# Side-chain changes in a minibinder against a Methanocella DNA alkylation repair enzyme

The target was a DNA alkylation repair enzyme from Methanocella sp. CWC-04, possibly a single domain of it.

Target sequence: MAFIRDKELGTYGRSLQRSIIEVFPDGIMPYTDMSSWRYDASKWKRRAVPVAMIKLLKTVEDPVQLLDFIRPMMMDKERVVHQGLGWFLRETWKKYPVQVESFLLVWKDSSPRLIFQYATEKMTPENKARLKKAGKKN

Starting binder sequence: MSLEEELEALQTEMKALKIEFFILAEIWKEIKEEGDKEDEEFAEDFMEELIKELKKLEKRIEKLIEEIEKQ

This is the structural model for those sequences.
Amino acid sequence: MAFIRDKELGTYGRSLQRSIIEVFPDGIMPYTDMSSWRYDASKWKRRAVPVAMIKLLKTVEDPVQLLDFIRPMMMDKERVVHQGLGWFLRETWKKYPVQVESFLLVWKDSSPRLIFQYATEKMTPENKARLKKAGKKN
Amino acid sequence: MSLEEELEALQTEMKALKIEFFILAEIWKEIKEEGDKEDEEFAEDFMEELIKELKKLEKRIEKLIEEIEKQ
């Protein structure tokens, strides 16, 4: 459950946003760095990649390139990276359910389950069942 | 690792977290405009966790700067 209210997020977030504007006054993100960030030692840089890609969903017509971009990350070891990947896949699924479900089927028996917990959050129970890891029980 | 090298590493990490926060804030605003409460809560959880990490890192950087200035 989220405990931060709009007021609290707005107060601290507004102060933080001003400090970011001072560092990036033109608002341009260093997009070329995101490709190498997939392999960075910092789990926070790796997590930032799928989170940033949520913004790209408004501008792309076909998710395949986005899914291919995160493919190397599907075996990441860090929980915060799993959460970012899962969130990106959840948002992508809302627009491209067939493509995301096909992608997830490839990884359902190998990738960390936290990715799937986040990615399938809005799916029907039937769809969630198709994406469970193969095993002795459900 | 020297104190100065540690500071540089922490400042680099801080820059990465600030970039993610900027992205999160923009996504959160778009979700609030759409009105989906579950999506909004999802984004707020991500922002809350990141704010906690940023606050921790800010304190570590401030303390380290003080230590370097006393050398």

All structures and outcomes below were computed predictions, and none was measured in a laboratory.

## The two helices and the surface around target R47 and W87

Round 1 changed the starting binder from L to I at position 17, E to Y at 20, D to N at 39 and A to E at 43. Under these changes, predicted affinity moved downward. Binder Y20 gave up a salt bridge to target R47 for a hydrogen bond, and N39 replaced salt bridges to target R90, K94 and K122 with hydrogen bonds to W87, R90 and E91. The binder shifted, taking its I23 and L24 off target V51. Lost charge pairing and poorer packing may both have contributed.

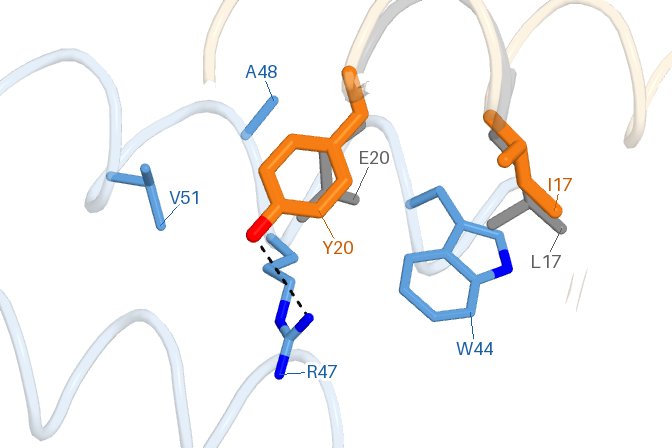
E to Y at 20 and L to I at 17 near target W44, R47, A48 and V51, with the old binder laid onto the new pose, old side chains gray, new ones orange and target residues blue. In every panel, a dashed line is a polar contact in that particular model; the text counts only contacts that most of the models share.

In the round 2 variant, with E to Y at position 13, E to Q at 30 and F to Q at 46, predicted recognition of the target was much poorer. No reliable binding mode emerged. Binder E13 had hydrogen-bonded to target S42, E30 had paired with target K58, and F46 had nestled among target R47, Q83, G84, W87 and Y118. Replacing that ring with a polar amide was a plausible cause, though not an isolated one.

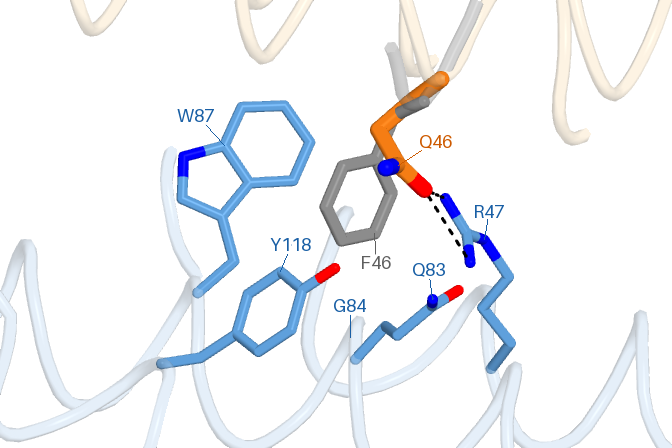
F to Q at 46, with target R47, Q83, G84, W87 and Y118.

Predicted affinity following round 3 (L to E at position 17, E to K at 20, E to D at 44 and E to S at 58) turned out far lower. The complex could not be modelled with confidence. Binder L17 had rested on target W44, E20 had paired with target R47, and E58 had hydrogen-bonded to target Y12. The changes probably set an acid against a hydrophobic ring and a positive charge beside arginine.

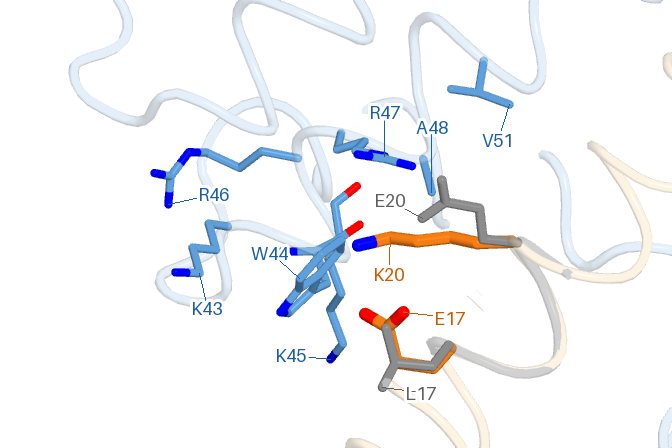
E to K at 20 and L to E at 17, laid onto the earlier pose near target W44, R47, A48 and V51.

For round 4 (E to R at position 13, I to R at 19, F to N at 21 and L to V at 24), the affinity prediction was a decline from the working design. Binder R19 left target F24 and M29 and formed a salt bridge with D33, while N21 lost the ring's packing against target G13, L16 and I20. Binder V24 no longer reached target V51, R13 only grazed the target, and the pose moved. The new polar contacts apparently did not repay the hydrophobic losses.

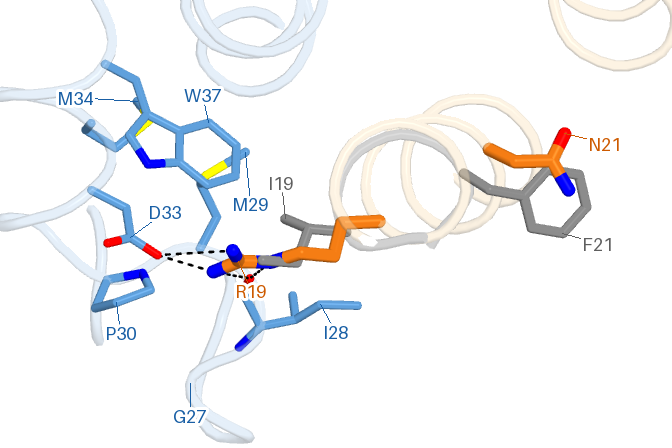
I to R at 19 and F to N at 21, with target I28, M29, D33 and W37.

Round 5 made one change, E to M at position 30, and predicted binding stayed about the same. Methionine gave up the salt bridge to target K58 but lay against I54 and K58. Either the bridge mattered little or the new contacts offset it. The starting sequence remained the working design.

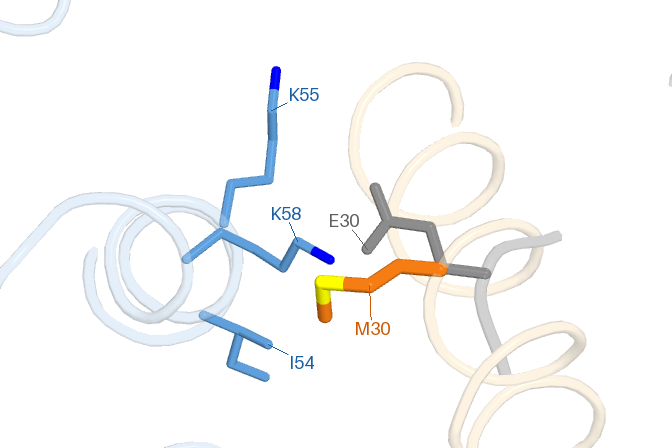
E to M at 30, with target I54, K55 and K58.

Engineered into the working design in round 6, F to I at position 46 greatly loosened predicted binding. Isoleucine kept contact with target W87 but lost R47, Q83, G84 and Y118, and binder contacts with target S42, M29 and K55 also weakened. Together with round 2, this suggested that the site needed a broad, flat ring, which a shorter, branched side chain could not replace.

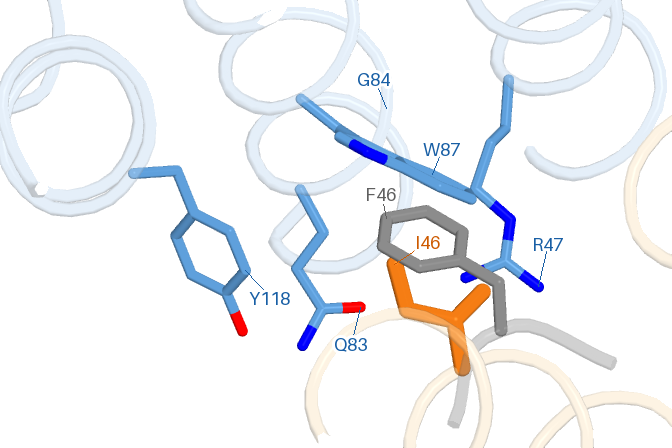
F to I at 46, with target R47, Q83, G84, W87 and Y118.

## The surroundings of target W44 and W87

Round 7 introduced Q to A at position 11, T to Q at 12, F to R at 42 and L to Y at 57. Under these changes, predicted affinity moved upward, and the variant became the working design. Binder R42 still lay against target W87 and Y118 and added a salt bridge to E121, despite the nearby positive R90. Arginine's flat, charged tip can suit such a mix of rings and acid. Binder Y57 brushed target W44, while positions 11 and 12 gained no contacts. The bridge was a likely contributor, but it was not tested alone.

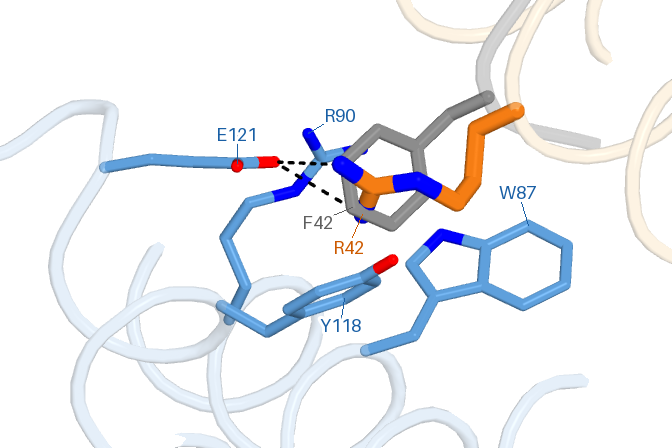
F to R at 42, with target W87, R90, Y118 and E121.

In the round 8 variant, with L to N at position 17, K to R at 18, I to P at 51 and E to D at 58, predicted recognition was much poorer. No dependable pose was found. The original binder residues had met target W44 (L17), L16 and I20 (K18), L9 and Y12 (I51), and Y12 (E58). Proline may have disrupted helix 2, and position 17 again lost its hydrophobic character.

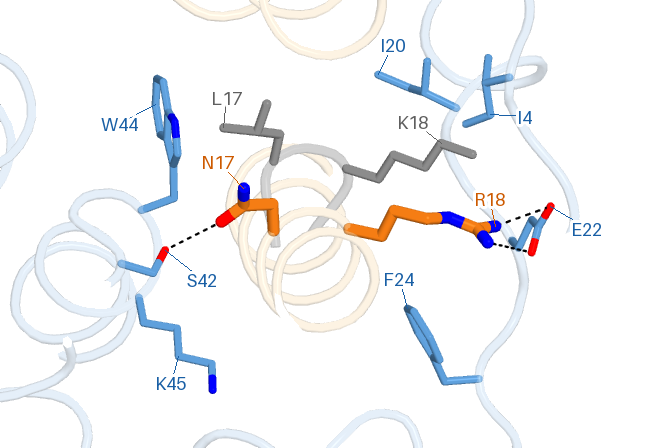
K to R at 18 and L to N at 17, with target I20, F24, W44 and K45.

Predicted affinity following round 9, L to N at position 50, turned out higher, and the change was kept. Leucine had touched target W44, whereas asparagine had no persistent partner. In helix 1, binder A16 now met target W44, Q12 hydrogen-bonded to target K45, and E13 packed against target S42. Removing leucine may have let that helix settle, since the contacts of N50 itself did not explain the gain.

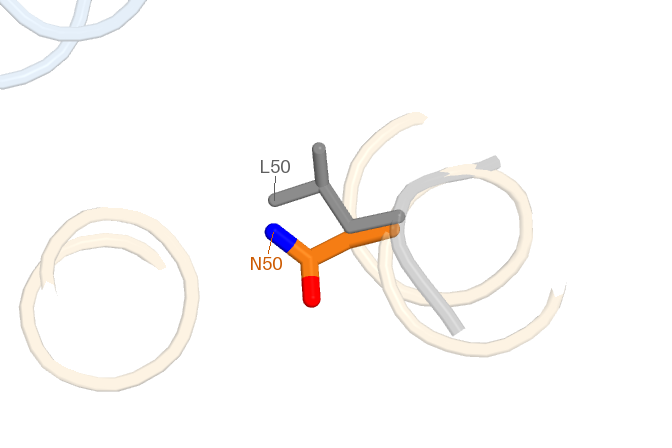
L to N at 50, with the old binder laid onto the new pose and no target residue near enough to draw.

For round 10 (L to W at position 24), the affinity prediction was a decline from the working design. Tryptophan met target V51 and W87 as leucine had, but binder I27 lost both of those partners and E20 lost target A48. The larger ring probably crowded its neighbors off the surface.

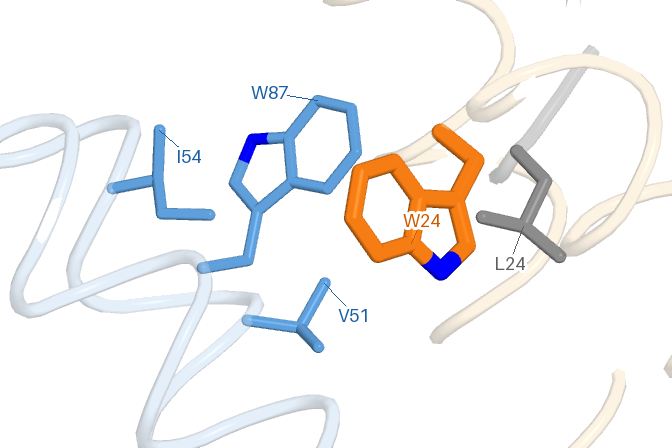
L to W at 24, with target V51, I54 and W87.

## The edges near target W37 and K94

Round 11 made three changes: E to S at position 13, K to Y at 15 and D to T at 39. The predicted outcome for binding was an improvement, and all three were carried forward. Binder S13 kept the hydrogen bond to target S42, and Y15 rested on target W37 where lysine had made no lasting contact. Binder T39 exchanged its salt bridges for a hydrogen bond to target K94, also removing a negative charge near target E91. Binder D36 and E38 now paired with target K94 and K122, respectively. Aromatic packing and rearranged charges may both have helped.

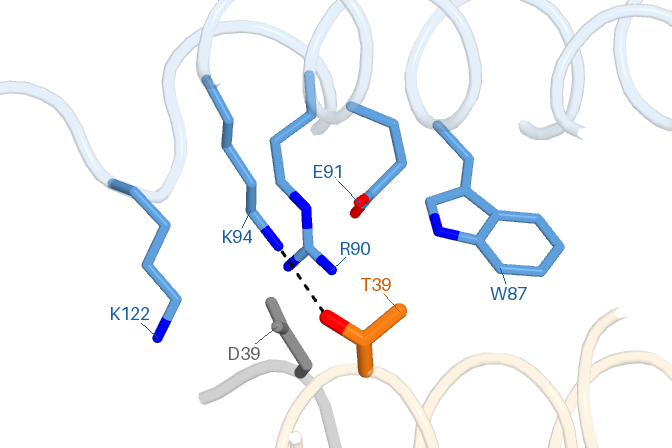
D to T at 39, with target W87, R90, E91, K94 and K122.

Engineered into the working design in round 12, I to V at position 19, E to D at 38 and E to Q at 53 roughly preserved predicted binding. Binder V19 lost target F24 but kept W37, and Q53 stayed on target W44. Binder D38 added a salt bridge to target K94 while trading an acidic neighbor, E121, for another, E91. These conservative changes were not retained.

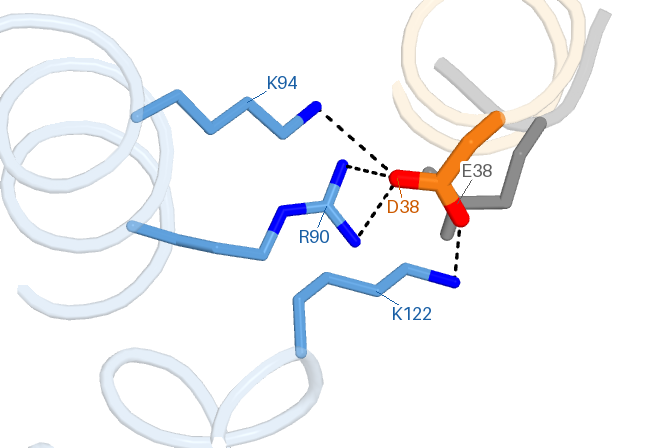
E to D at 38, with target R90, K94 and K122.

Round 13 combined I to V at position 19, F to G at 22 and E to D at 38. Under these changes, predicted affinity hardly moved. Binder V19 again kept only target W37, and D38 paired only with target K122. Glycine gave up the ring's packing against target I20 and G27, but binder F21 picked up target Q17 and I20, perhaps compensating. The working design stood.

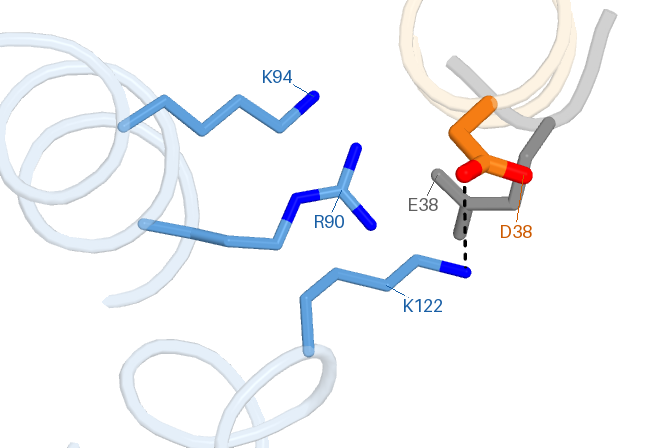
E to D at 38, with target R90, K94 and K122.

## The helix bearing target L16 and the periphery

In the round 14 variant, with A to G at position 16, F to Y at 21 and E to N at 53, predicted recognition was essentially intact. Binder G16 made only glancing contact where alanine had packed against target W44 and K45. Binder Y21 kept target G13 and L16 and added L9, and N53 stayed on target W44. Another aromatic ring thus seemed acceptable at 21, but nothing was adopted.

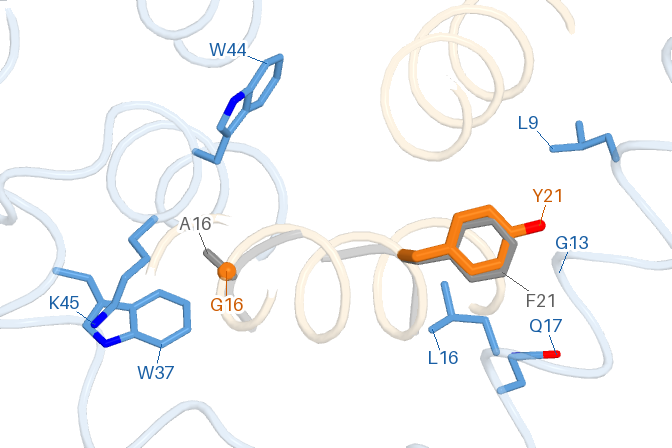
F to Y at 21 and A to G at 16, with target L9, G13, L16, W44 and K45.

Predicted affinity following round 15 (S to Q at position 13, A to G at 16 and F to I at 22) turned out about the same. Binder Q13 kept the hydrogen bond to target S42 and added one to the backbone of K43, while I22 lay on target L16, Q17 and I20. Binder G16 again packed only lightly, and E58 lost its hydrogen bond to target Y12. Gains and losses may have cancelled, and the variant was set aside.

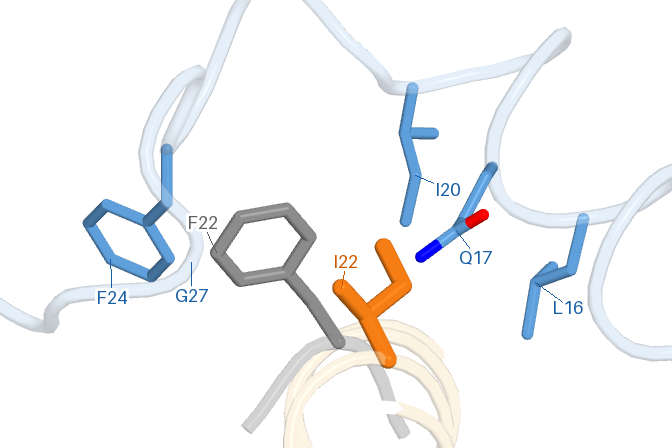
F to I at 22, with target L16, Q17, I20, F24 and G27.

For round 16 (Y to R at position 15, R to L at 42 and E to D at 53), the affinity prediction was a decline from the working design. Binder R15 left target W37 for V23, and L42 lost target Y118 and the salt bridge to E121. Binder D53 still touched target W44, but E49 lost its bridge to target R47. The result fitted useful roles for binder Y15 and R42 without separating them.

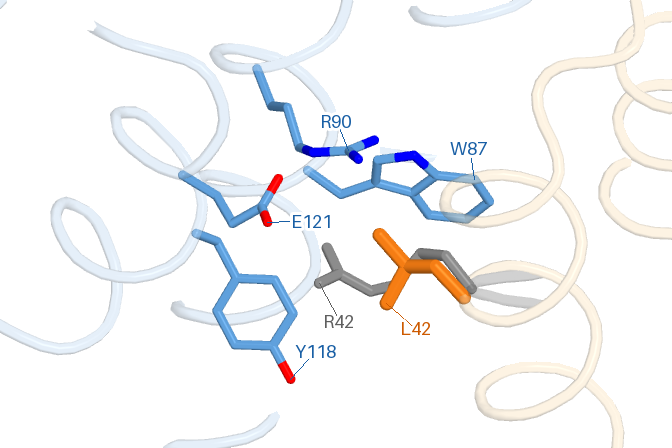
R to L at 42, with target W87, R90, Y118 and E121.

Round 17 changed E to Y at position 8, and predicted binding showed no real change. Neither side chain, early in helix 1, had a consistent partner on the target, so the ring apparently had nothing to pack against. It was not kept.

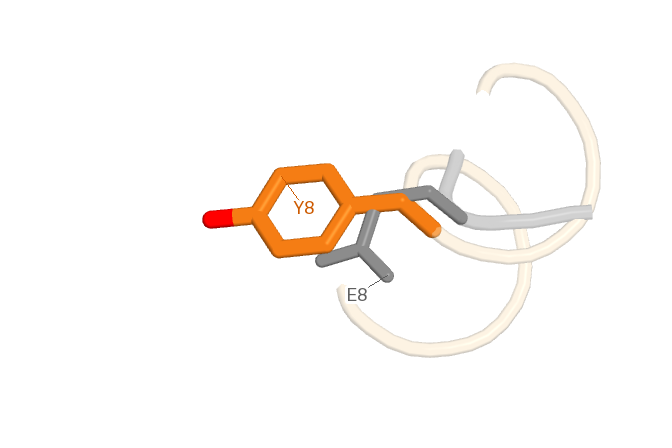
E to Y at 8, with no target residue near enough to draw.

Engineered into the working design in round 18, E to Q at position 53 largely preserved predicted binding. Glutamine lay against target W44 just as glutamate had, suggesting that this contact did not depend on charge. The change was not retained.

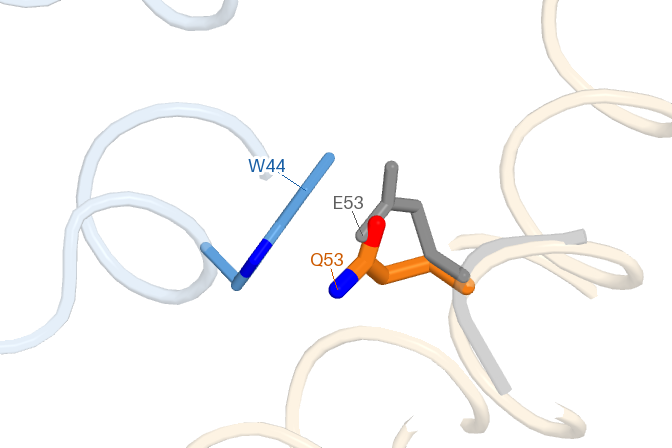
E to Q at 53, with target W44.

## The whole interface

The best design was that of round 11, which carried the changes from rounds 7, 9 and 11. Its interface was modelled with confidence, and its predicted binding was far better than that of the starting binder.

Final binder sequence: MSLEEELEALAQSMYALKIEFFILAEIWKEIKEEGDKETEERAEDFMEENIKELKKYEKRIEKLIEEIEKQ

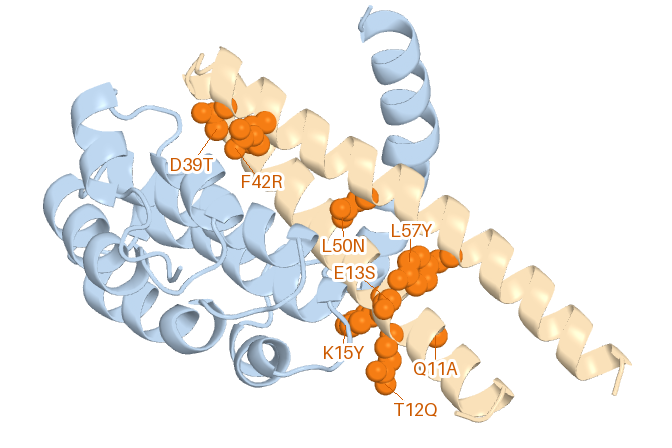
The final complex, with the target pale blue, the binder pale orange and side chains that differ from the start as orange spheres.

The predictions favored a closely fitted hydrophobic center around target V51 and W87. Single changes supported phenylalanine over isoleucine at binder position 46, leucine over tryptophan at 24, and asparagine over leucine at 50. Binder I23 and I27 also lined this center but were never varied.

Evidence elsewhere came from grouped changes and was less certain. It favored binder L17 against target W44, an acid at 20 facing target R47, an aliphatic residue at 19 and tyrosine at 15 against target W37, and an aromatic ring at 21 near target L16. At the charged edge, it favored binder R42 toward target E121, and T39 with nearby acids facing target R90, K94 and K122. Binder positions 8, 16, 22, 30, 38 and 53 accepted at least one substitution with little predicted effect.

The predictions argued most clearly against losing the ring at binder position 46 or adding bulk at 24. More tentatively, they disfavored polar residues at 17 and 21, positive charges at 19 and 20, and proline within helix 2.